# Side-chain changes in a minibinder against FapR

The binder covered a stretch of β-sheet, with an adjoining helix and loops, on the clostridial transcription factor FapR. It was a 63-residue minibinder with two helices, joined by loops and a short strand. All complexes described here were modelled, and all binding outcomes were predicted from them rather than measured.

Target sequence: MMSQSQSPKKIRQKKLKEYLQENPFLTDDDLAEIFGVSVQTIRLDRLALGIPEVRKRIKSVAEEAFGGVRSLDEGELLGKLLDIELGQYAVSVMDITKEMVSEHGHVRGHVLYAQASSLAIAVIDSEIVLTGSARVRFKRPVLLGEKVIAKATVKTRKGASYLVSVHSKVDNDLVFKGHFIMVAPEKKRQ

Starting binder: NEEEEKELKEWIKQNKEQDKLALKFLANITYGADIIIEPDFPLLPKIKKEVKELKEEVDKLDQ

This is the structural model for those sequences.
């Protein structure tokens, strides 16, 4: 029946490693829910496997991704850059903090806009990127503690101008979208 | 040349001022509506055509 005898702990730890290889952004709370165990059990499993906490995993990914950005400094990006292919797409994540919300607990619109707008700048392979036009729509309120994942995609180009679409999601639910027409007047690529 | 560099620097300055204004405007939002944010200064002539064509592409994406 069983070809190999392993403890339930070792089986869980193997699957946990596999889950984090597929999605390095899963939190201890996410994993605890997936595996039906306490958050402390997940933390101990990570320690046994030498896997750092989610914030350190995200920071490491962000540092690697930002190295290729030409159009802005890391402090000018709102959120943390998770992935980028210059001229094609970029992905960022932003945790919603208390300073970002109104008295009603809803994220202020300029925060969502700034995440999207700065990502649209970052994805363009140019040192100078200007906003020519933006059409945006706010789909629903975003709440304190939610995690916003924004994806910027370069849809097309006309000369020095780029159409960048940004979709921002919470738990795969669209909360914001924007179409940014960006202008890179000096097309100097390294 | 110096004249083109001076024009580009002024364009960059005006674009940054418009970005700051857009952030203040968006502090009070209407959900579900399209909000259009555009510079309040003239585009360079060759860029104006490119932007117009890209706006047509935006309309197609929203269908």
């Amino acid at each position: 029946m069983m070809s190999q005898s392993q403890s339930p702990k070792k089986i869980r730890q193997k699957k946990l490693k596999e889950y984090l290889q597929e999605n390095p952004f899963l939190t201890d709370d996410d994993l605890a829910e997936i595996f039906g165990v306490s958050v402390q059990t997940i933390r101990l499993d990570r320690l046994a496997l030498g896997i750092p906490e989610v914030r350190k995993r995200i920071k490491s990914v962000a540092e690697e991704a930002f190295g290729g950005v030409r159009s802005l400094d890391e402090g000018e990006l709102l959120g943390k850059l998770l992935d980028i292919e210059l001229g094609q797409y970029a992905v960022s994540v932003m945790d919603i903090t208390k300073e970002m919300v109104s008295e009603h607990g809803h994220v202020r619109g300029h925060v969502l806009y700034a995440q999207a707008s700065s990502l649209a700048i970052a994805v363009i392979d140019s040192e100078i990127v200007l906003t020519g036009s933006a059409r945006v729509r706010f789909k629903r309120p975003v709440l304190l503690g939610e995690k916003v994942i924004a994806k910027a995609t370069v849809k097309t180009r006309k000369g020095a101008s780029y159409l960048v679409s940004v979709h921002s999601k919470v738990d795969n639910d669209l909360v914001f979208k924007g179409h940014f027409i960006m202008v890179a007047p000096e097309k100097k690529r390294q | 040349n110096e004249e083109e560099e001076k024009e580009l620097k002024e364009w960059i300055k005006q674009n940054k001022e418009q970005d700051k204004l857009a952030l203040k405007f968006l502090a009070n939002i209407t959900y579900g509506a399209d909000i259009i944010i555009e510079p309040d200064f003239p585009l360079l002539p060759k860029i104006k055509k490119e932007v117009k064509e890209l706006k047509e592409e935006v309309d197609k994406l929203d269908q």

Each trial altered the current lead, meaning the best design up to that point. Residues numbered above 100 belong to the target, and the others to the binder.

## The central loop and strand

In trial 1, introducing I35->Q left predicted affinity about the same. Glutamine kept the backbone hydrogen bond to target V136 and the packing on F138, while binder I37 picked up the lost packing on V136. Backbone pairing may have mattered more here than side-chain identity. The starting design remained the current lead.

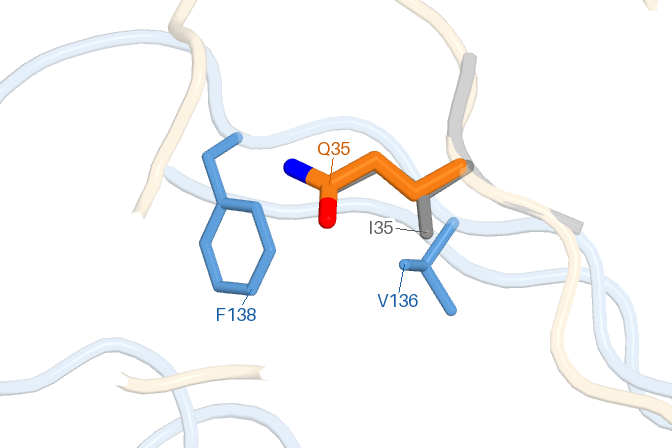
I35->Q, with the old side chain in gray, the new one in orange, and target V136 and F138 in blue. In every panel, a dashed line is a polar contact in that particular model; some don't hold up in repeat predictions, and the text doesn't count them.

In trial 2, the predicted outcome of E38->R was improved engagement of the target. Glutamate had hydrogen-bonded to and packed against target S133, whereas arginine only grazed G132 and S133. Elsewhere, binder L26 gained backbone hydrogen bonds to target G109 and H110, and A27 gained one to R108, although some loop packing was lost. The benefit therefore seemed to come from a resettling of the binder. The change was carried forward.

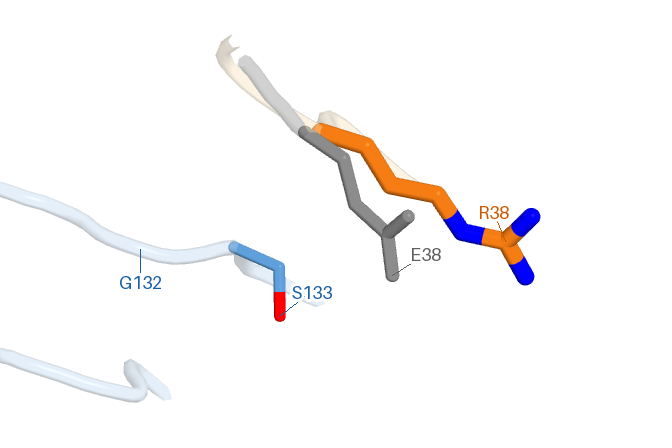
E38->R beside target G132 and S133.

With A33->F present in trial 3, the binder's hold was expected to loosen. Both residues made a backbone hydrogen bond to target F138, and the ring added no packing. Binder D34 lost its packing on target R137, though other contacts formed. A bulky, nonpolar group without a partner may have burdened the loop. Alanine was retained.

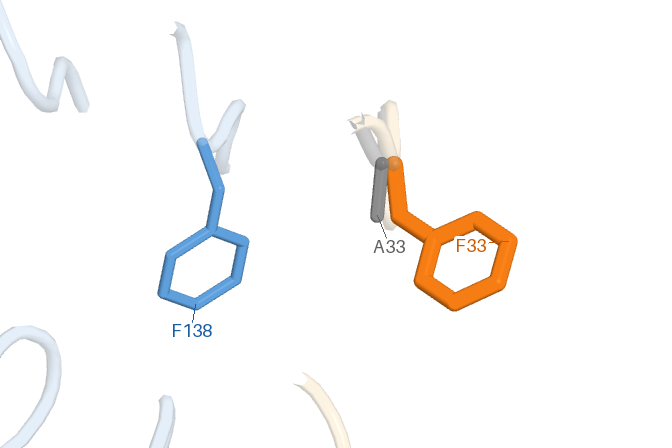
A33->F beside target F138.

In trial 4, the modelled interface with P39->H was likely about as good as that of the current lead. Proline had rested on target G132. Histidine also reached T131 and formed a backbone hydrogen bond with G132, while binder D62 lost its packing on target R135. The added contacts brought no clear benefit, and the change was not kept.

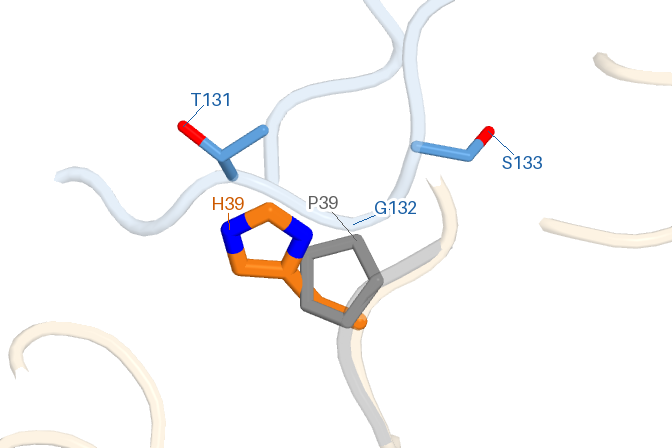
P39->H beside target T131, G132 and S133.

## The helices against the sheet

With I47->Y in trial 5, predicted binding came out weaker than for the current lead. Isoleucine, in the second helix, had packed against target V183, and tyrosine extended this to A160 and P185. However, binder L26 and A27 lost their backbone bonds to target G109 and R108, respectively. The larger ring may have shifted the binder at the expense of those distant contacts. Isoleucine stayed.

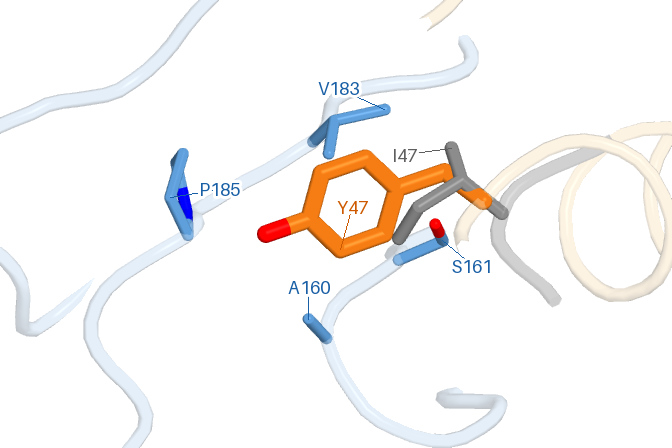
I47->Y among target A160, S161, V183 and P185.

In trial 6, introducing N15->L sharply lowered predicted affinity. Asparagine, in the first helix, had lain against target L130 and hydrogen-bonded to the backbone of T131. Leucine preserved the packing, but its side chain cannot form hydrogen bonds. Leaving that backbone group without its partner probably explained the large loss, and the change was discarded.

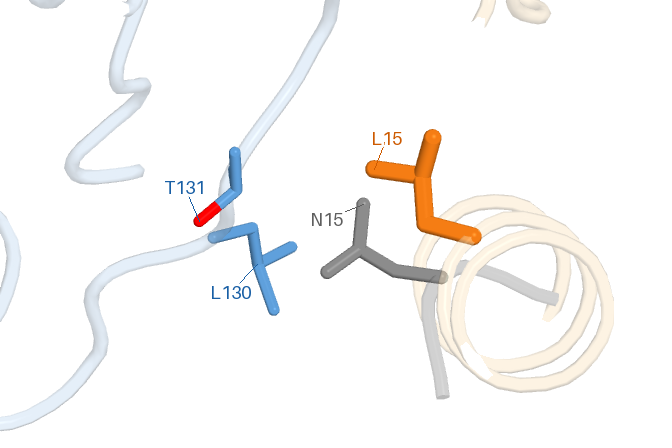
N15->L beside target L130 and T131.

In trial 7, the computed outcome of L54->F was a large loss of engagement. Leucine, in the second helix, had nestled among target T156, K158, S161, Y162, L163 and I181. Phenylalanine touched all of these plus R157, but binder E50 and D62 lost packing on target K158 and R135, respectively. The ring was plausibly too bulky for a site that leucine already filled. Leucine was retained.

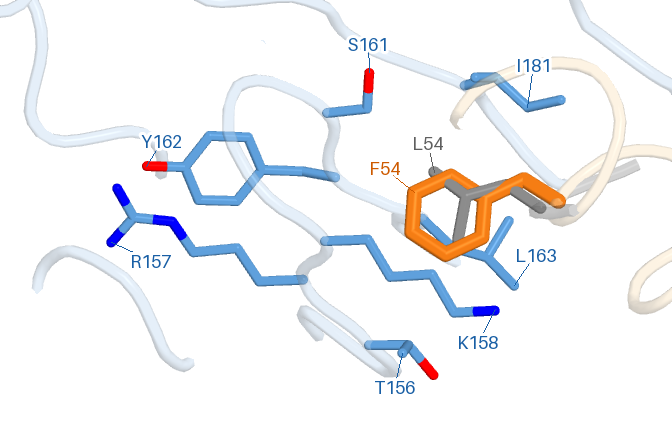
L54->F among target T156, R157, K158, S161, Y162, L163 and I181.

## The strand and its approach loop

With P39->F present in trial 8, the binder's hold was expected to tighten. Where proline had touched only target G132, phenylalanine lay across T131, G132 and S133 and made a backbone hydrogen bond with G132. Replacing proline frees a backbone NH, but histidine had made that bond without benefit. The broader, more hydrophobic packing was thus the likelier cause. The change joined E38->R in the current lead.

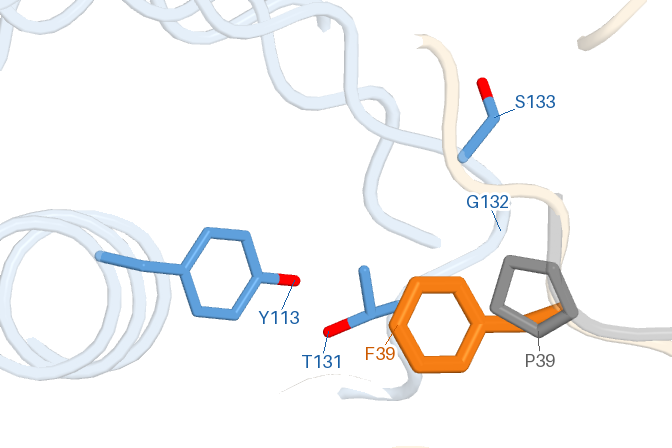
P39->F beside target Y113, T131, G132 and S133.

In trial 9, the modelled interface with Y31->A was likely on a par with that of the current lead. In this loop position, alanine still touched target R140 and P141 but gave up tyrosine's contact with H106. Binder N28 gained a hydrogen bond to target R108, and E4 lost a salt bridge to K188. The ring appeared dispensable, but the change was not adopted.

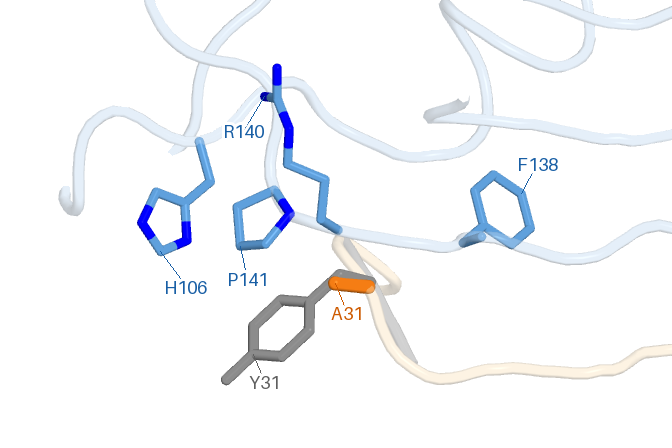
Y31->A near target H106, F138, R140 and P141.

## The sheet face and its margins

With L54->F in trial 10, now alongside F39, predicted binding came out weaker than for the current lead. The ring touched the same six target residues as leucine. Binder E50, however, lost its hydrogen bond to the backbone of target S161, and F39 and V58 lost packing on S133 and H179, respectively. This again suggested crowding, and leucine stayed.

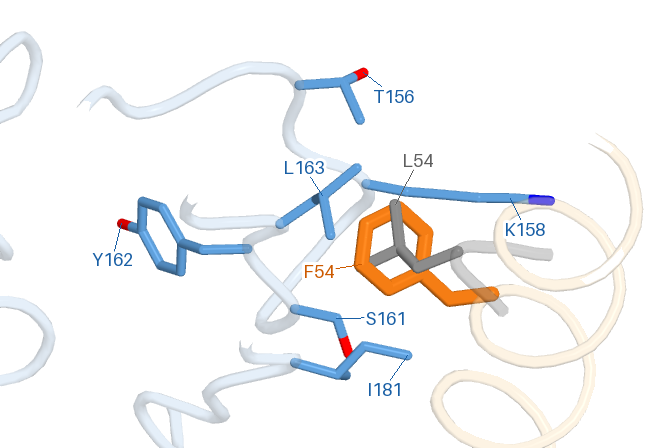
L54->F among target T156, K158, S161, Y162, L163 and I181.

In trial 11, introducing K24->R/I36->P raised predicted affinity. Neither residue at position 24, in the first helix, made a lasting target contact. Proline, just before the strand, kept isoleucine's packing on target R135 and added R137, while binder D34 gained backbone hydrogen bonds to R137 and F138.

The strand also lay in a shifted register, with binder F39 pairing with target A134 and F41 taking over G132. Proline's restricted backbone may have favored this arrangement, but neither change was tested alone, so neither could be credited. Both were carried forward.

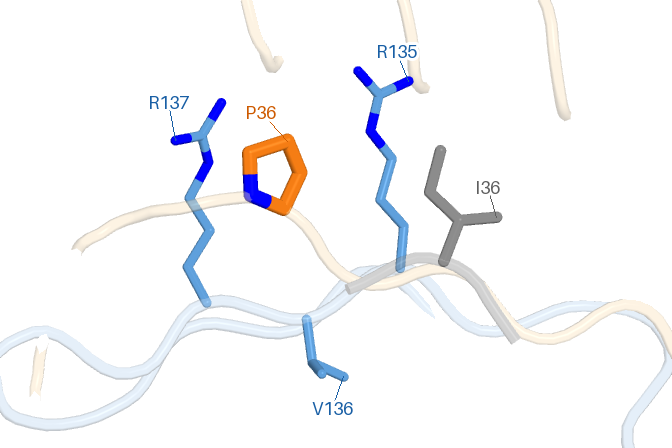
I36->P beside target R135, V136 and R137, with the old binder laid onto the new pose.

In trial 12, the predicted outcome of A27->K was a loss of engagement. Alanine, late in the first helix, had packed against target H110 and made a backbone hydrogen bond to R108. Lysine touched both residues but lost the bond, and binder D34 lost its backbone bonds to R137 and F138. A long, positive side chain probably sat poorly beside the target's arginine. Alanine was kept.

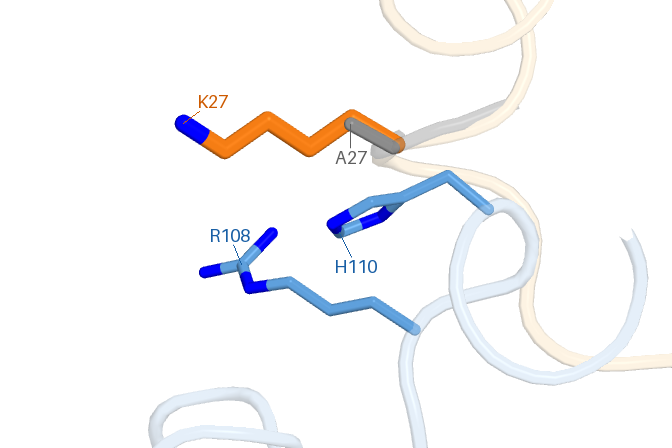
A27->K beside target R108 and H110.

With R38->Q/L54->I present in trial 13, the binder's hold was expected to stay about the same. Glutamine removed a positive charge near target R135 and hydrogen-bonded to S133, R135 and the backbone of A134. Isoleucine gained target L163 but lost T156 and Y162, and binder D62 lost its salt bridge to K177. The changes might have cancelled out or each been neutral. Neither was adopted.

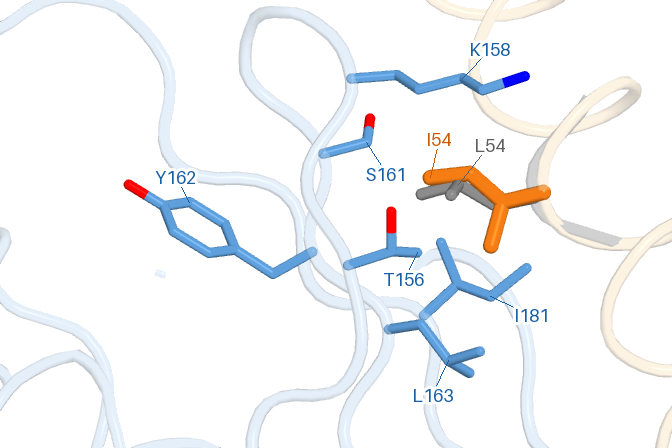
L54->I among target T156, K158, S161, Y162, L163 and I181.

In trial 14, the modelled interface with Y31->A/L54->F was likely worse than that of the current lead. Position 31 only brushed target F138 and P141, before and after. Phenylalanine added R157 and L163, but binder E50 lost its packing on K158 and S161 and its bond to the S161 backbone. The earlier single changes pointed to L54->F as the probable cause. The pair was dropped.

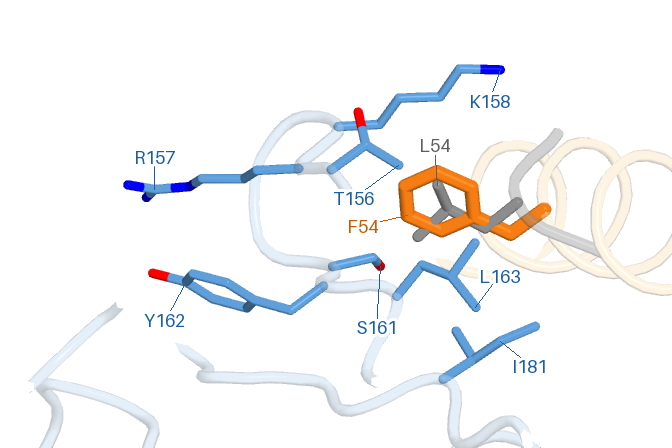
L54->F with target T156, R157, K158, S161, Y162, L163 and I181.

With L54->F alone in trial 15, predicted binding came out weaker than for the current lead. The ring again added target R157 and L163, and a few contacts formed elsewhere, so the contacts did not explain the loss. The result did show that the penalty arose without Y31->A. Leucine was retained.

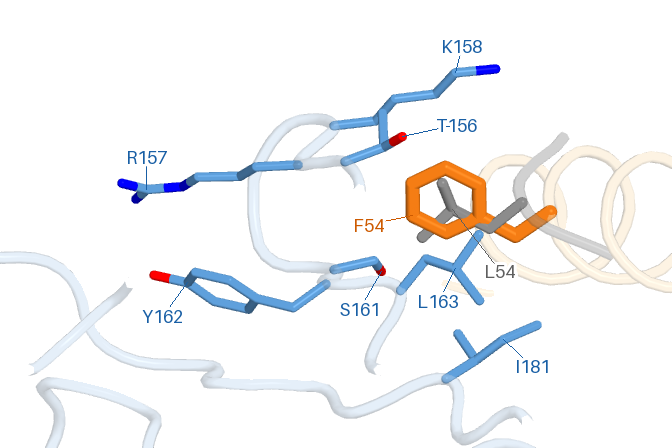
L54->F beside target T156, R157, K158, S161, Y162, L163 and I181.

## The whole interface

The best design came from trial 11 and carried K24->R/I36->P/E38->R/P39->F. It was predicted to bind far better than the starting design, and its interface was modelled with confidence.

Final binder: NEEEEKELKEWIKQNKEQDKLALRFLANITYGADIPIRFDFPLLPKIKKEVKELKEEVDKLDQ

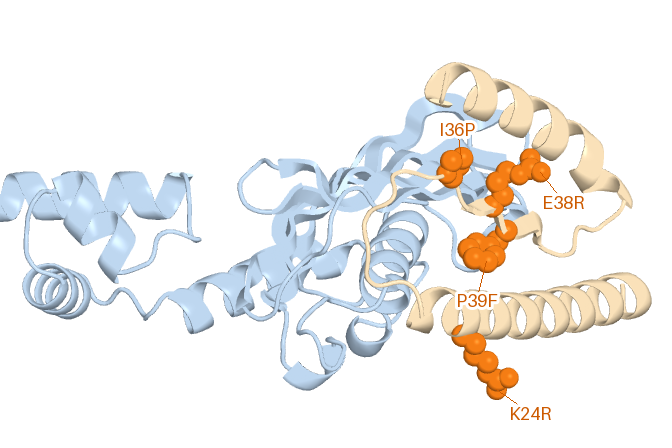
The final complex, with the target in pale blue, the binder in pale orange, and side chains that differ from the start as orange spheres.

The predictions favored a binder strand paired through its backbone with target G132, A134 and V136. Along this segment they preferred phenylalanine to proline or histidine at 39, arginine to glutamate at 38, and proline at 36 together with arginine at 24. Side-chain identity seemed to matter less at loop positions 31 and 35.

On the helices, they favored a hydrogen-bonding asparagine at 15, a small residue at 27, and aliphatic side chains at 47 and 54. Binder D34, E53, D59 and D62 formed salt bridges with the target's basic residues, though none was varied. The changes to avoid, by these predictions, were leucine at 15, lysine at 27, and aromatic bulk at 33, 47 or 54, even where a larger side chain touched more of the target.